A CRAL-TRIO domain and its three-helix binder: worked problems

The target is a CRAL-TRIO domain-containing protein from Agaricales.

Target sequence: MTGQSHSDILTTFREQLLAEDLLHDGDSIGTDDETLLRFLRARKFDLEQSKKMFRDCQHWRKTVSGIGIDELYKRLDPFDYPEREVVSESWPMSFHKVIKETSSYSEILMHFVRRIRSAVASTVIDFYADTLQQKGRPINIEAFGGMDLDKLYKSCTPERHWESILVNAECLVREVLPAASRAAGRPIGTGLVIVDLKGFGLGAFWQIKSLVKSSFQVSQDYYPETMGQLAIINAPSTFTIIWNAIKPWLAKETVAKIDILGSDYKDVLLSLVDAENLPASLGGACTCSGLGGCHLSGAGPWQEGRAGWGPKSQAKQEMDAAEKTDGDSEHQGLVNNVERSALEVS
Starting binder sequence: MSKKEKKKSKKLKKKIEKLAKEAYDLAKELEKIESDPEKKEDLKELQDAYIELVERVDELDIKQKRIAIRMLKKIIKDLKEEIKEVKKKQ

The predicted pose of the binder on its target:
Amino acid sequence: MTGQSHSDILTTFREQLLAEDLLHDGDSIGTDDETLLRFLRARKFDLEQSKKMFRDCQHWRKTVSGIGIDELYKRLDPFDYPEREVVSESWPMSFHKVIKETSSYSEILMHFVRRIRSAVASTVIDFYADTLQQKGRPINIEAFGGMDLDKLYKSCTPERHWESILVNAECLVREVLPAASRAAGRPIGTGLVIVDLKGFGLGAFWQIKSLVKSSFQVSQDYYPETMGQLAIINAPSTFTIIWNAIKPWLAKETVAKIDILGSDYKDVLLSLVDAENLPASLGGACTCSGLGGCHLSGAGPWQEGRAGWGPKSQAKQEMDAAEKTDGDSEHQGLVNNVERSALEVS
Amino acid sequence: MSKKEKKKSKKLKKKIEKLAKEAYDLAKELEKIESDPEKKEDLKELQDAYIELVERVDELDIKQKRIAIRMLKKIIKDLKEEIKEVKKKQ
């Protein structure tokens, strides 16, 4: 159809979005090339379909939950909201560090791949190329066996839970991927997702399936092309039934990125993720000791210099202000304090 | 390298040697039943590649050895599927 390069199409897409008042400087959706490329990739670089997707996304961002995603994000800090601990226990989904090193590049392995490509090369080359491209990807761990909505909804309303899911999706593109990019020194546009199904069965699936379906739809429609690879581990004997139920909810391209791992999954994960950044429960060496454990810590470059806006951050700010006021009172007498402070400075 | 890391590295090396031998044997089996001369030559090159990988395995660190194991397992699976397809057509 078109002989245009993807770079030319990107330039045209940006121009059309600006001309149609769909993109403005500072828009929270993102204004950078990587963001626009996600929409283009999601629609195979068809300009009209990409533009429709972007328009629908901008509308959703203004209207979701009645107040829009920007207002919701202001009201709910993804790393510091009152229900976060109970949500983490009964709906355990977490961002957990980045893949720190490629450690995967080897001239020997690359030489080996080049030698074998003629006979079986397509699947092996795809696997090794994906492994080499993993450096810098944030890690998202979803432990479905811990899910218990009955327990969760004793301490968290379903509406608050859904809001936390939306805010976590927004956090990925607003904070997690940009921080991963800064840490890597290059654009990081996708993450590695690890879905742990240990202890998960048909009963739990039927309890949560509507919520999972809605979550997939939000991700595919409004946060396109953010998943680089998804590894499913500890799949139960009933997984075929669950998989057949969820597979129709997913784009074909998304299904292609899902890899169902066997009993050797710990070695597979350690071929993808450095042990220091993989939780010990999954075969790594990370425990996030002193931070509440890997499931709660939210550890990663997105925490560096982050002030936060949740209750714990505001309480700390109030306490720091009170201590400063108490310190000023200990210097006694404002006029005398000025003279005394000047002496202490010298 | 720690004593624990040296033990783990030796374990992974032995697994690479085992898997490479299996891949070699499957490539040789497929070569014998393959009729296309170009594909037969590719399978001979594949056999030699496994030998070279084993000869150089000590040059791989622990993470690279794990990657090699995953590559070999995927190759073995693909070779088994291809052997089935070739035999089905015969």

Everything said here about structure or binding is computed, and none of it has been measured.

Problem 1. The starting binder is the template. A variant makes three replacements in its second helix: histidine in place of Asp42, tryptophan in place of Asp48 and glutamate in place of Ala49. Does a new acid at 49 help, given the company it arrives with?

Solution. The modelled interaction gets weaker, so the template stays as it was. Glu49 does form a salt bridge with the target's Arg115 and still packs against the target's Phe112. But the binder's Glu45 loses its own salt bridge with Arg115, and the hydrogen bonds from Glu52 to the target's His111 and from Gln64 to the backbone of the target's Tyr105 disappear. His42 bonds to the backbone of the target's Ser118, where Asp42 had bonded to Ser118 too, while Trp48 finds no lasting partner. Perhaps the new acid mostly competes for an arginine that already had acidic partners. The three replacements can't be judged separately.

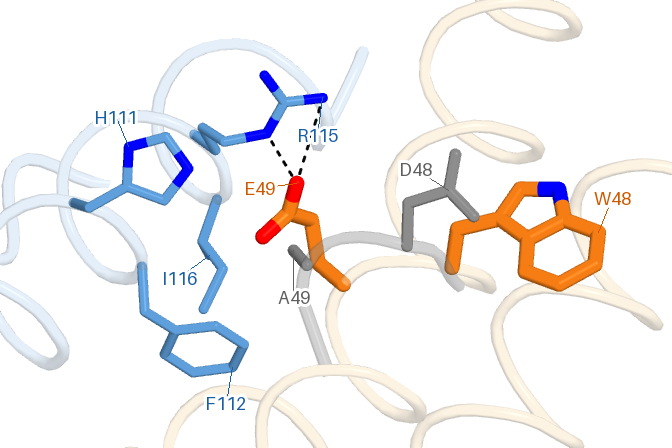
Glutamate in place of Ala49 and tryptophan in place of Asp48, near the target's His111, Phe112, Arg115 and Ile116; old side chains are gray, new ones orange and target residues blue. The close-ups each come from a single predicted structure, whose polar contacts are dashed; only those that persist from model to model count as bonds in the text.

Problem 2. Asp61 lies in the loop between the binder's second and third helices. What happens with asparagine in its place, a side chain of similar size but no charge?

Solution. This variant is predicted to bind more weakly, and the template is kept. Asp61 had no steady contact with the target, and the model finds no placement for the variant that can be trusted. The contacts therefore don't explain the result.

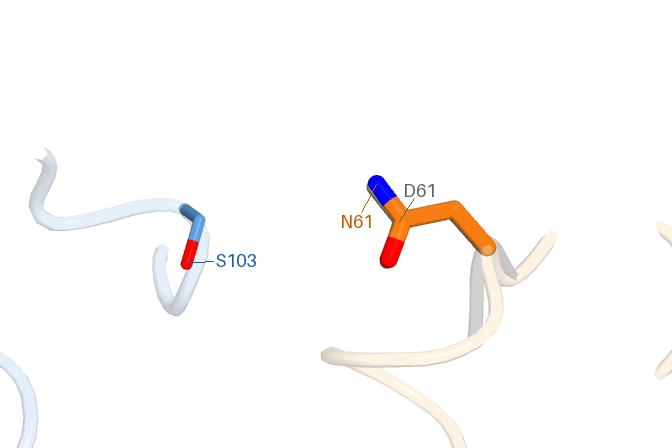
Asparagine in place of Asp61, laid onto the earlier design's pose, with the target's Ser103.

Problem 3. Now three replacements are spread over two helices: alanine in place of Glu52 in the second, and phenylalanine in place of Lys63 and tyrosine in place of Asp78 in the third. Can aromatic surface make up for lost charge?

Solution. Not in this combination: the modelled interaction weakens, and none of the three is carried forward. Glu52 had bonded to the target's His111 and formed a salt bridge with its Arg115; Ala52 touches nothing steadily. Phe63 gives up a salt bridge with the target's Asp274 but rests against its Ser103, Leu270 and Ser271. Tyr78 trades a hydrogen bond to the target's Thr123 for contact with its Val120. The likely reason is that the new packing doesn't repay the lost charged and polar contacts, though the shares remain unknown.

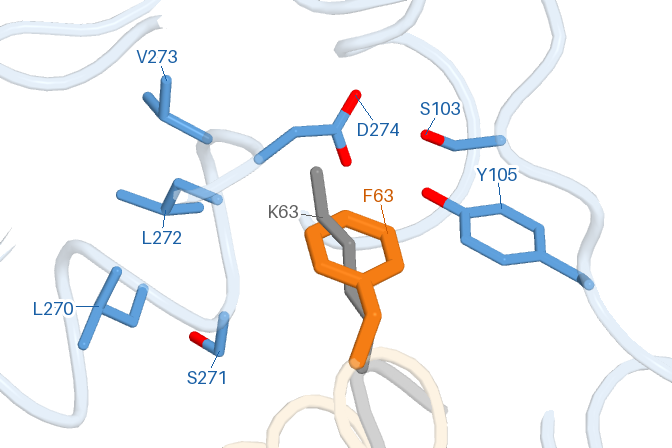
Phenylalanine in place of Lys63, among the target's Ser103, Tyr105, Leu270, Ser271, Leu272, Val273 and Asp274.

Problem 4. In the next variant, methionine stands in place of Glu45 and phenylalanine in place of Tyr50, both in the second helix, with aspartate in place of Lys63 at the start of the third. How does the target take to this exchange of charges?

Solution. Badly: it is predicted to bind much more weakly, and the template doesn't change. In the template, Glu45 pairs with the target's Arg115, Lys63 pairs with its Asp274, and Tyr50 packs on its Phe112. The variant has no dependable modelled pose, so its new contacts can't be read. One plausible factor is that Asp63 would bring a negative charge towards the target's own Asp274, but the variant doesn't isolate it.

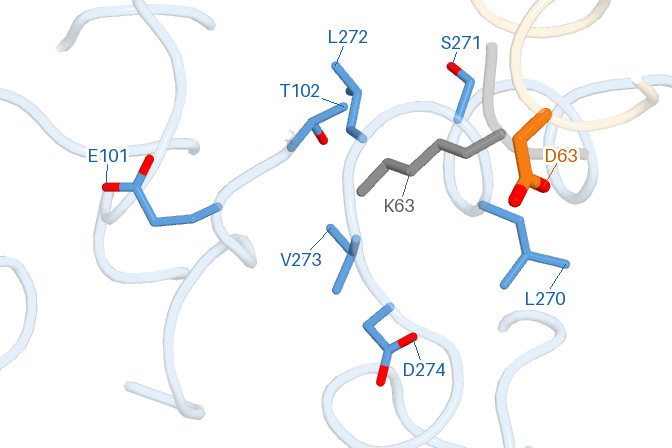
Aspartate in place of Lys63, near the target's Glu101, Thr102, Leu270, Ser271, Leu272, Val273 and Asp274.

Problem 5. Consider tryptophan in place of Leu46 in the second helix, with histidine in place of Ile67 and glutamine in place of Lys74 in the third. Is there room here for rings and polar groups?

Solution. The modelled interaction gets much weaker, and the template stands. Leu46 had packed on the target's Ile116 and Ala119, Lys74 on its Phe127, and Ile67 on its Ser104, Leu109, Tyr128 and Thr131. No trustworthy pose comes out for the variant. Histidine is more polar than isoleucine and so probably suits that largely buried-looking set of neighbors less well, but the blame can't be divided among the three.

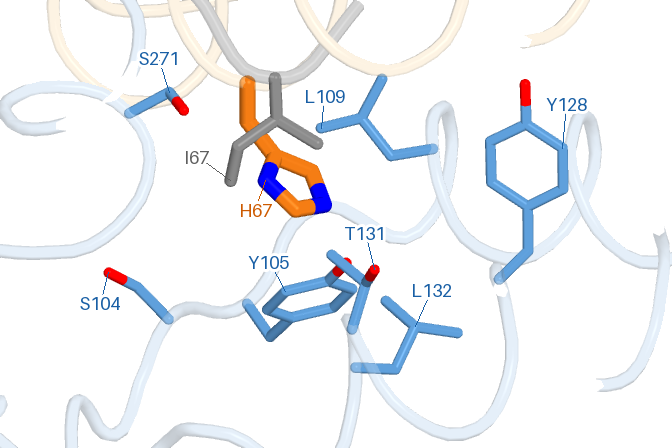
Histidine in place of Ile67, among the target's Ser104, Tyr105, Leu109, Tyr128, Thr131, Leu132 and Ser271.

Problem 6. Leu53, in the second helix, becomes valine: still greasy, but smaller. Is that enough to matter?

Solution. It is: the variant is predicted to bind more weakly, and leucine is retained. Leu53 packs on the target's Phe112. Val53 keeps that contact and adds the target's Leu109, yet the whole pose shifts. Binder residues Ala23, Ala27 and Leu46 pick up contacts with the target's Phe112 or Ile116, while Glu52 loses its salt bridge with Arg115, and Glu59 and Leu60 come away from Ile108. Valine's smaller size may fill the space less well and let the binder move.

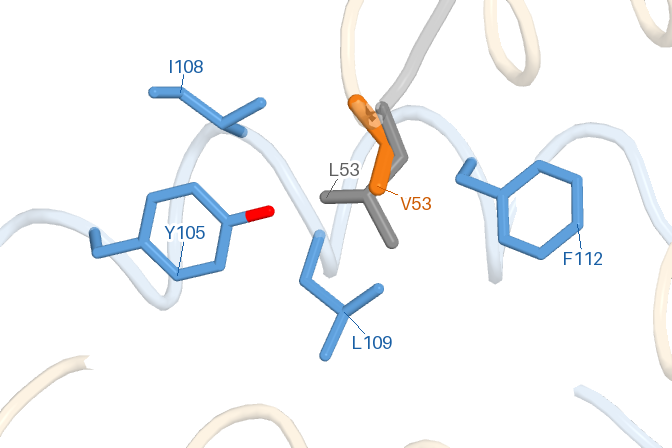
Valine in place of Leu53, near the target's Tyr105, Ile108, Leu109 and Phe112.

Problem 7. Ile67 is now tested by itself, with tyrosine in its place. Can a larger, aromatic side chain use the same spot in the third helix?

Solution. Apparently not, since the modelled interaction becomes much weaker; the template keeps its isoleucine. Ile67 touches the target's Ser104, Leu109, Tyr128 and Thr131, and with Tyr67 no reliable pose emerges. Tyrosine is bulkier and carries a hydroxyl, so a poor fit is a reasonable inference. Here, at least, the effect belongs to this one replacement.

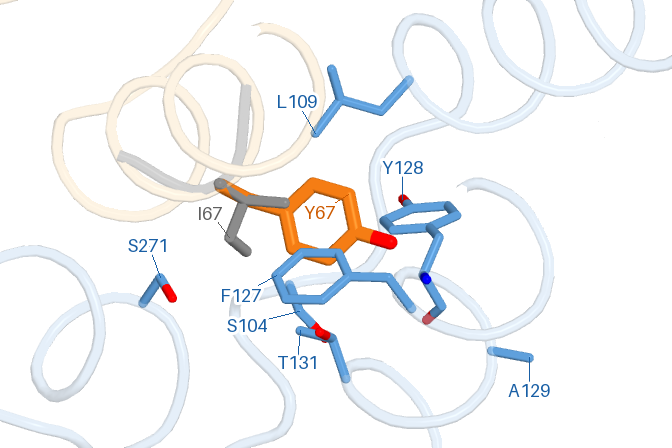
Tyrosine in place of Ile67, laid onto the earlier design's pose, with the target's Ser104, Leu109, Phe127, Tyr128, Ala129, Thr131 and Ser271.

Problem 8. One turn further along the third helix sits Arg70. What does methionine in its place do, giving up a positive charge?

Solution. It is predicted to bind more tightly, and this variant becomes the template. Arg70 had packed on the target's Phe127 and Val268 without a salt bridge. Met70 keeps both and also touches Asp267. Nearby, the binder's Lys63 gains hydrogen bonds to the target's Ser104 and to the backbone of Leu272, and Met71 reaches Val124. An uncharged, flexible side chain probably suits Phe127 and Val268 better than a charged one.

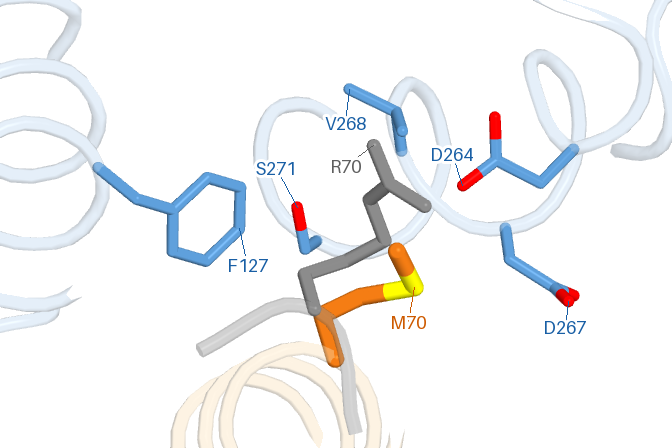
Methionine in place of Arg70, near the target's Phe127, Asp264, Asp267, Val268 and Ser271.

Problem 9. Starting from the Met70 template, a variant has glutamine in place of Glu45, tryptophan in place of Ala49 and proline in place of Ile67. Which contacts are at stake?

Solution. Many, and the modelled interaction is much weaker, so the template is unchanged. Glu45 had a salt bridge with the target's Arg115, Ala49 packed on its Phe112 and Arg115, and Ile67 now touched Ser271 as well as its earlier partners. The variant yields no pose worth trusting. Proline tends to disrupt helices, which may contribute at position 67, but three replacements came together.

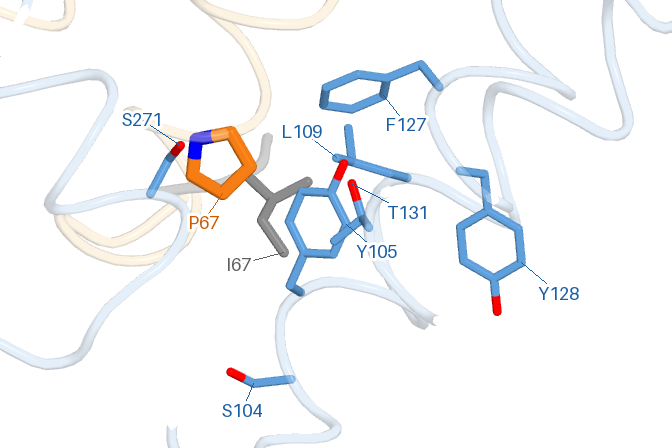
Proline in place of Ile67, among the target's Ser104, Tyr105, Leu109, Phe127, Tyr128, Thr131 and Ser271.

Problem 10. Glu45 alone is replaced, with asparagine in its place. What does the second helix lose when that charge goes?

Solution. Very little, by this prediction: the modelled interaction stays about the same, and the template is kept. The salt bridge with the target's Arg115 is gone, although the backbone of Asn45 now hydrogen-bonds to that residue. Elsewhere the binder's Leu72 gains contact with the target's Phe112 and Asp78 with its Ser122, while Ile75 loses Phe112 and Val124. Such gains may offset the lost charge pair.

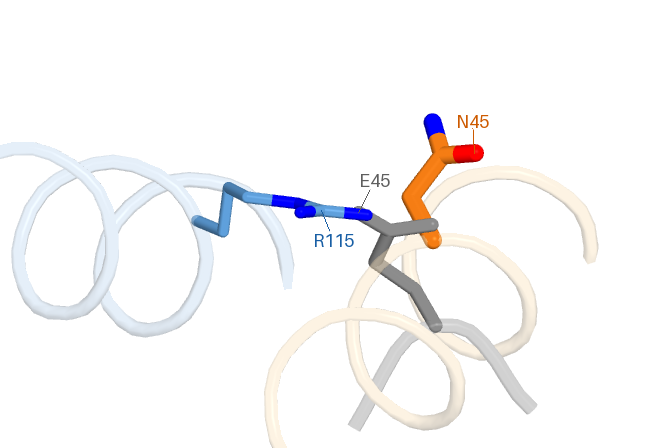
Asparagine in place of Glu45, facing the target's Arg115.

Problem 11. Three helices change at once: arginine in place of Lys15 in the first, threonine in place of Tyr50 in the second and tyrosine in place of Arg66 in the third. Does the trade favor the binder?

Solution. Strongly so. This variant is predicted to bind much more tightly, and all three replacements pass into the template alongside Met70. Arg15 forms a salt bridge with the target's Asp267, which Lys15 had not reached. Tyr66 packs on the target's Asp267, Leu270 and Ser271, where Arg66 had packed on Leu270 only. Thr50 scarcely meets Phe112, which Tyr50 had packed against. The added contacts around Asp267 and Leu270 are the likely source of the gain, but no variant separates the three.

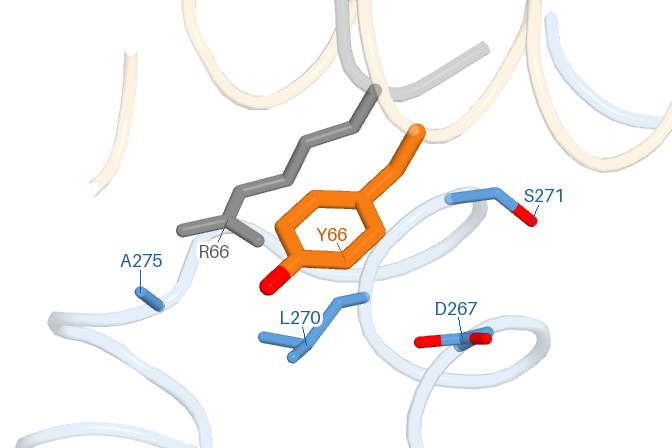
Tyrosine in place of Arg66, near the target's Asp267, Leu270, Ser271 and Ala275.

Problem 12. Asparagine in place of Glu45 returns, now in the new template. Does the setting change the answer?

Solution. It does: the modelled interaction gets much weaker this time, and Glu45 remains. Its salt bridge with the target's Arg115 goes, and Asn45 hardly meets that arginine. The binder's Arg15 also loses Asp267, and Lys63 loses Ser103, despite new contacts such as a hydrogen bond from Tyr66 to Asp267. Losing the negative charge beside Arg115 probably matters, but the contacts don't fully show why it costs so much more here.

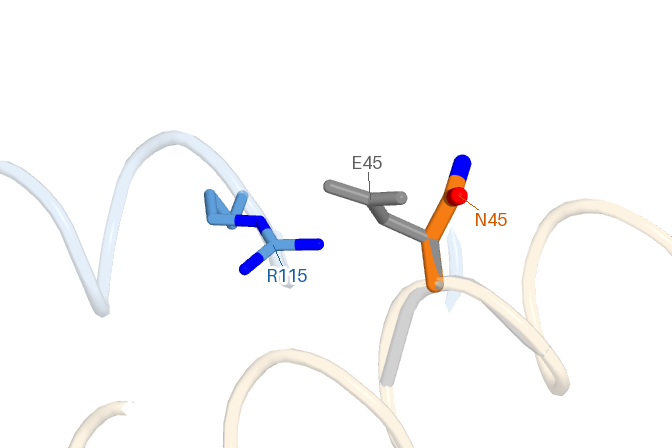
Asparagine in place of Glu45, facing the target's Arg115, with the old binder laid onto the new pose.

Problem 13. In the second helix, glutamine takes the place of Asp42, isoleucine of Leu46 and lysine of Ile51. Are these gentle exchanges?

Solution. Not according to the model: the variant is predicted to bind much more weakly, and the template holds. Oddly, Gln42 still packs on the target's Ser118 and Ala119, Ile46 still packs on its Ile116 and Ala119, and position 51 has no steady contact before or after. The changes lie elsewhere: the binder's Arg15 switches from the target's Asp267 to Asp264, Lys8 takes up Asp267, and Lys63 loses Ser103. These contacts don't settle why the drop is so large, or which replacement causes it.

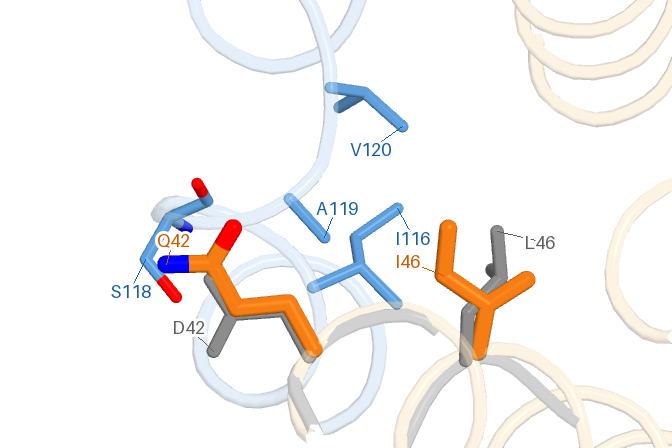
Glutamine in place of Asp42 and isoleucine in place of Leu46, near the target's Ile116, Ser118, Ala119 and Val120, with the old binder laid onto the new pose.

Problem 14. Gln64, near the start of the third helix, gives way to aspartate, which is shorter and charged. Can it do the same job?

Solution. The modelled interaction is much weaker, so glutamine stays. Gln64 hydrogen-bonds to the backbone of the target's Tyr105 and packs on its Ser106 and Leu109. Asp64 bonds to Ser106 instead and keeps Leu109, but the pose shifts, and the binder's Arg15 and Lys63 lose Asp267 and Ser103. The shorter side chain may simply be unable to keep the Tyr105 bond.

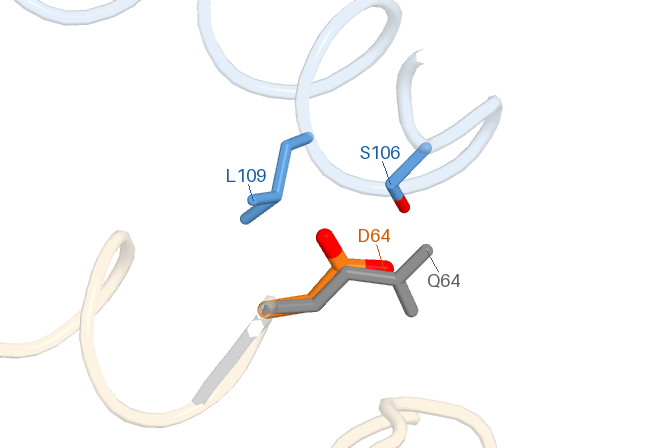
Aspartate in place of Gln64, near the target's Ser106 and Leu109, with the old binder laid onto the new pose.

The best design overall is the last template, with Arg15, Thr50, Tyr66 and Met70. It is predicted to bind far more tightly than the starting binder, through an interface modelled with confidence.

Final binder sequence: MSKKEKKKSKKLKKRIEKLAKEAYDLAKELEKIESDPEKKEDLKELQDATIELVERVDELDIKQKYIAIMMLKKIIKDLKEEIKEVKKKQ

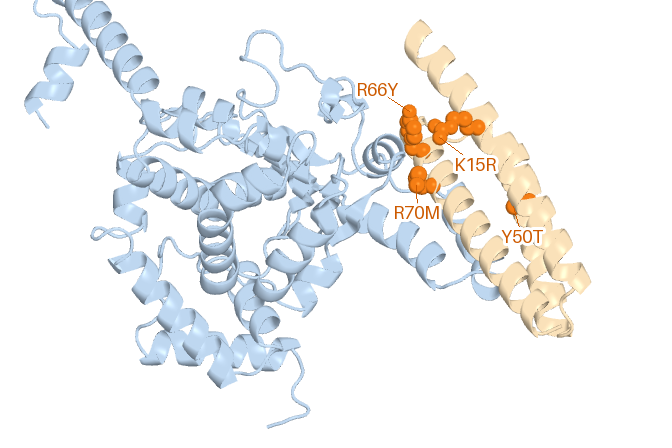
The whole final complex, with the target pale blue, the binder pale orange and the side chains that differ from the start shown as orange spheres.

What does this target want from a binder? The predictions favor a third helix that carries much of the interface. Position 67 calls for isoleucine against the target's Leu109, Tyr128 and Thr131: tyrosine alone fares much worse, and histidine and proline fail in company. Position 70 favors methionine beside Phe127 and Val268, and position 64 favors glutamine for the backbone of Tyr105. Tyrosine at 66 and arginine at 15 look promising around Asp267, though they were only tested together, along with threonine at 50. Lysine at 63 suits nearby Asp274; both replacements there did worse, but always in company.

On the second helix, leucine at 53 is favored over valine against Phe112. Glutamate at 45 faces Arg115, and its value depends on the setting: asparagine made no difference in one template and did much harm in the next. Glutamate at 52 serves His111 and Arg115, but its loss was never tested alone.

The predictions advise against reshaping position 67, shortening Gln64 or, in the final design, removing the charge at 45. They also suggest caution with replacements that seem mild or far from the target, because some weakened the modelled interaction for reasons the contacts don't reveal.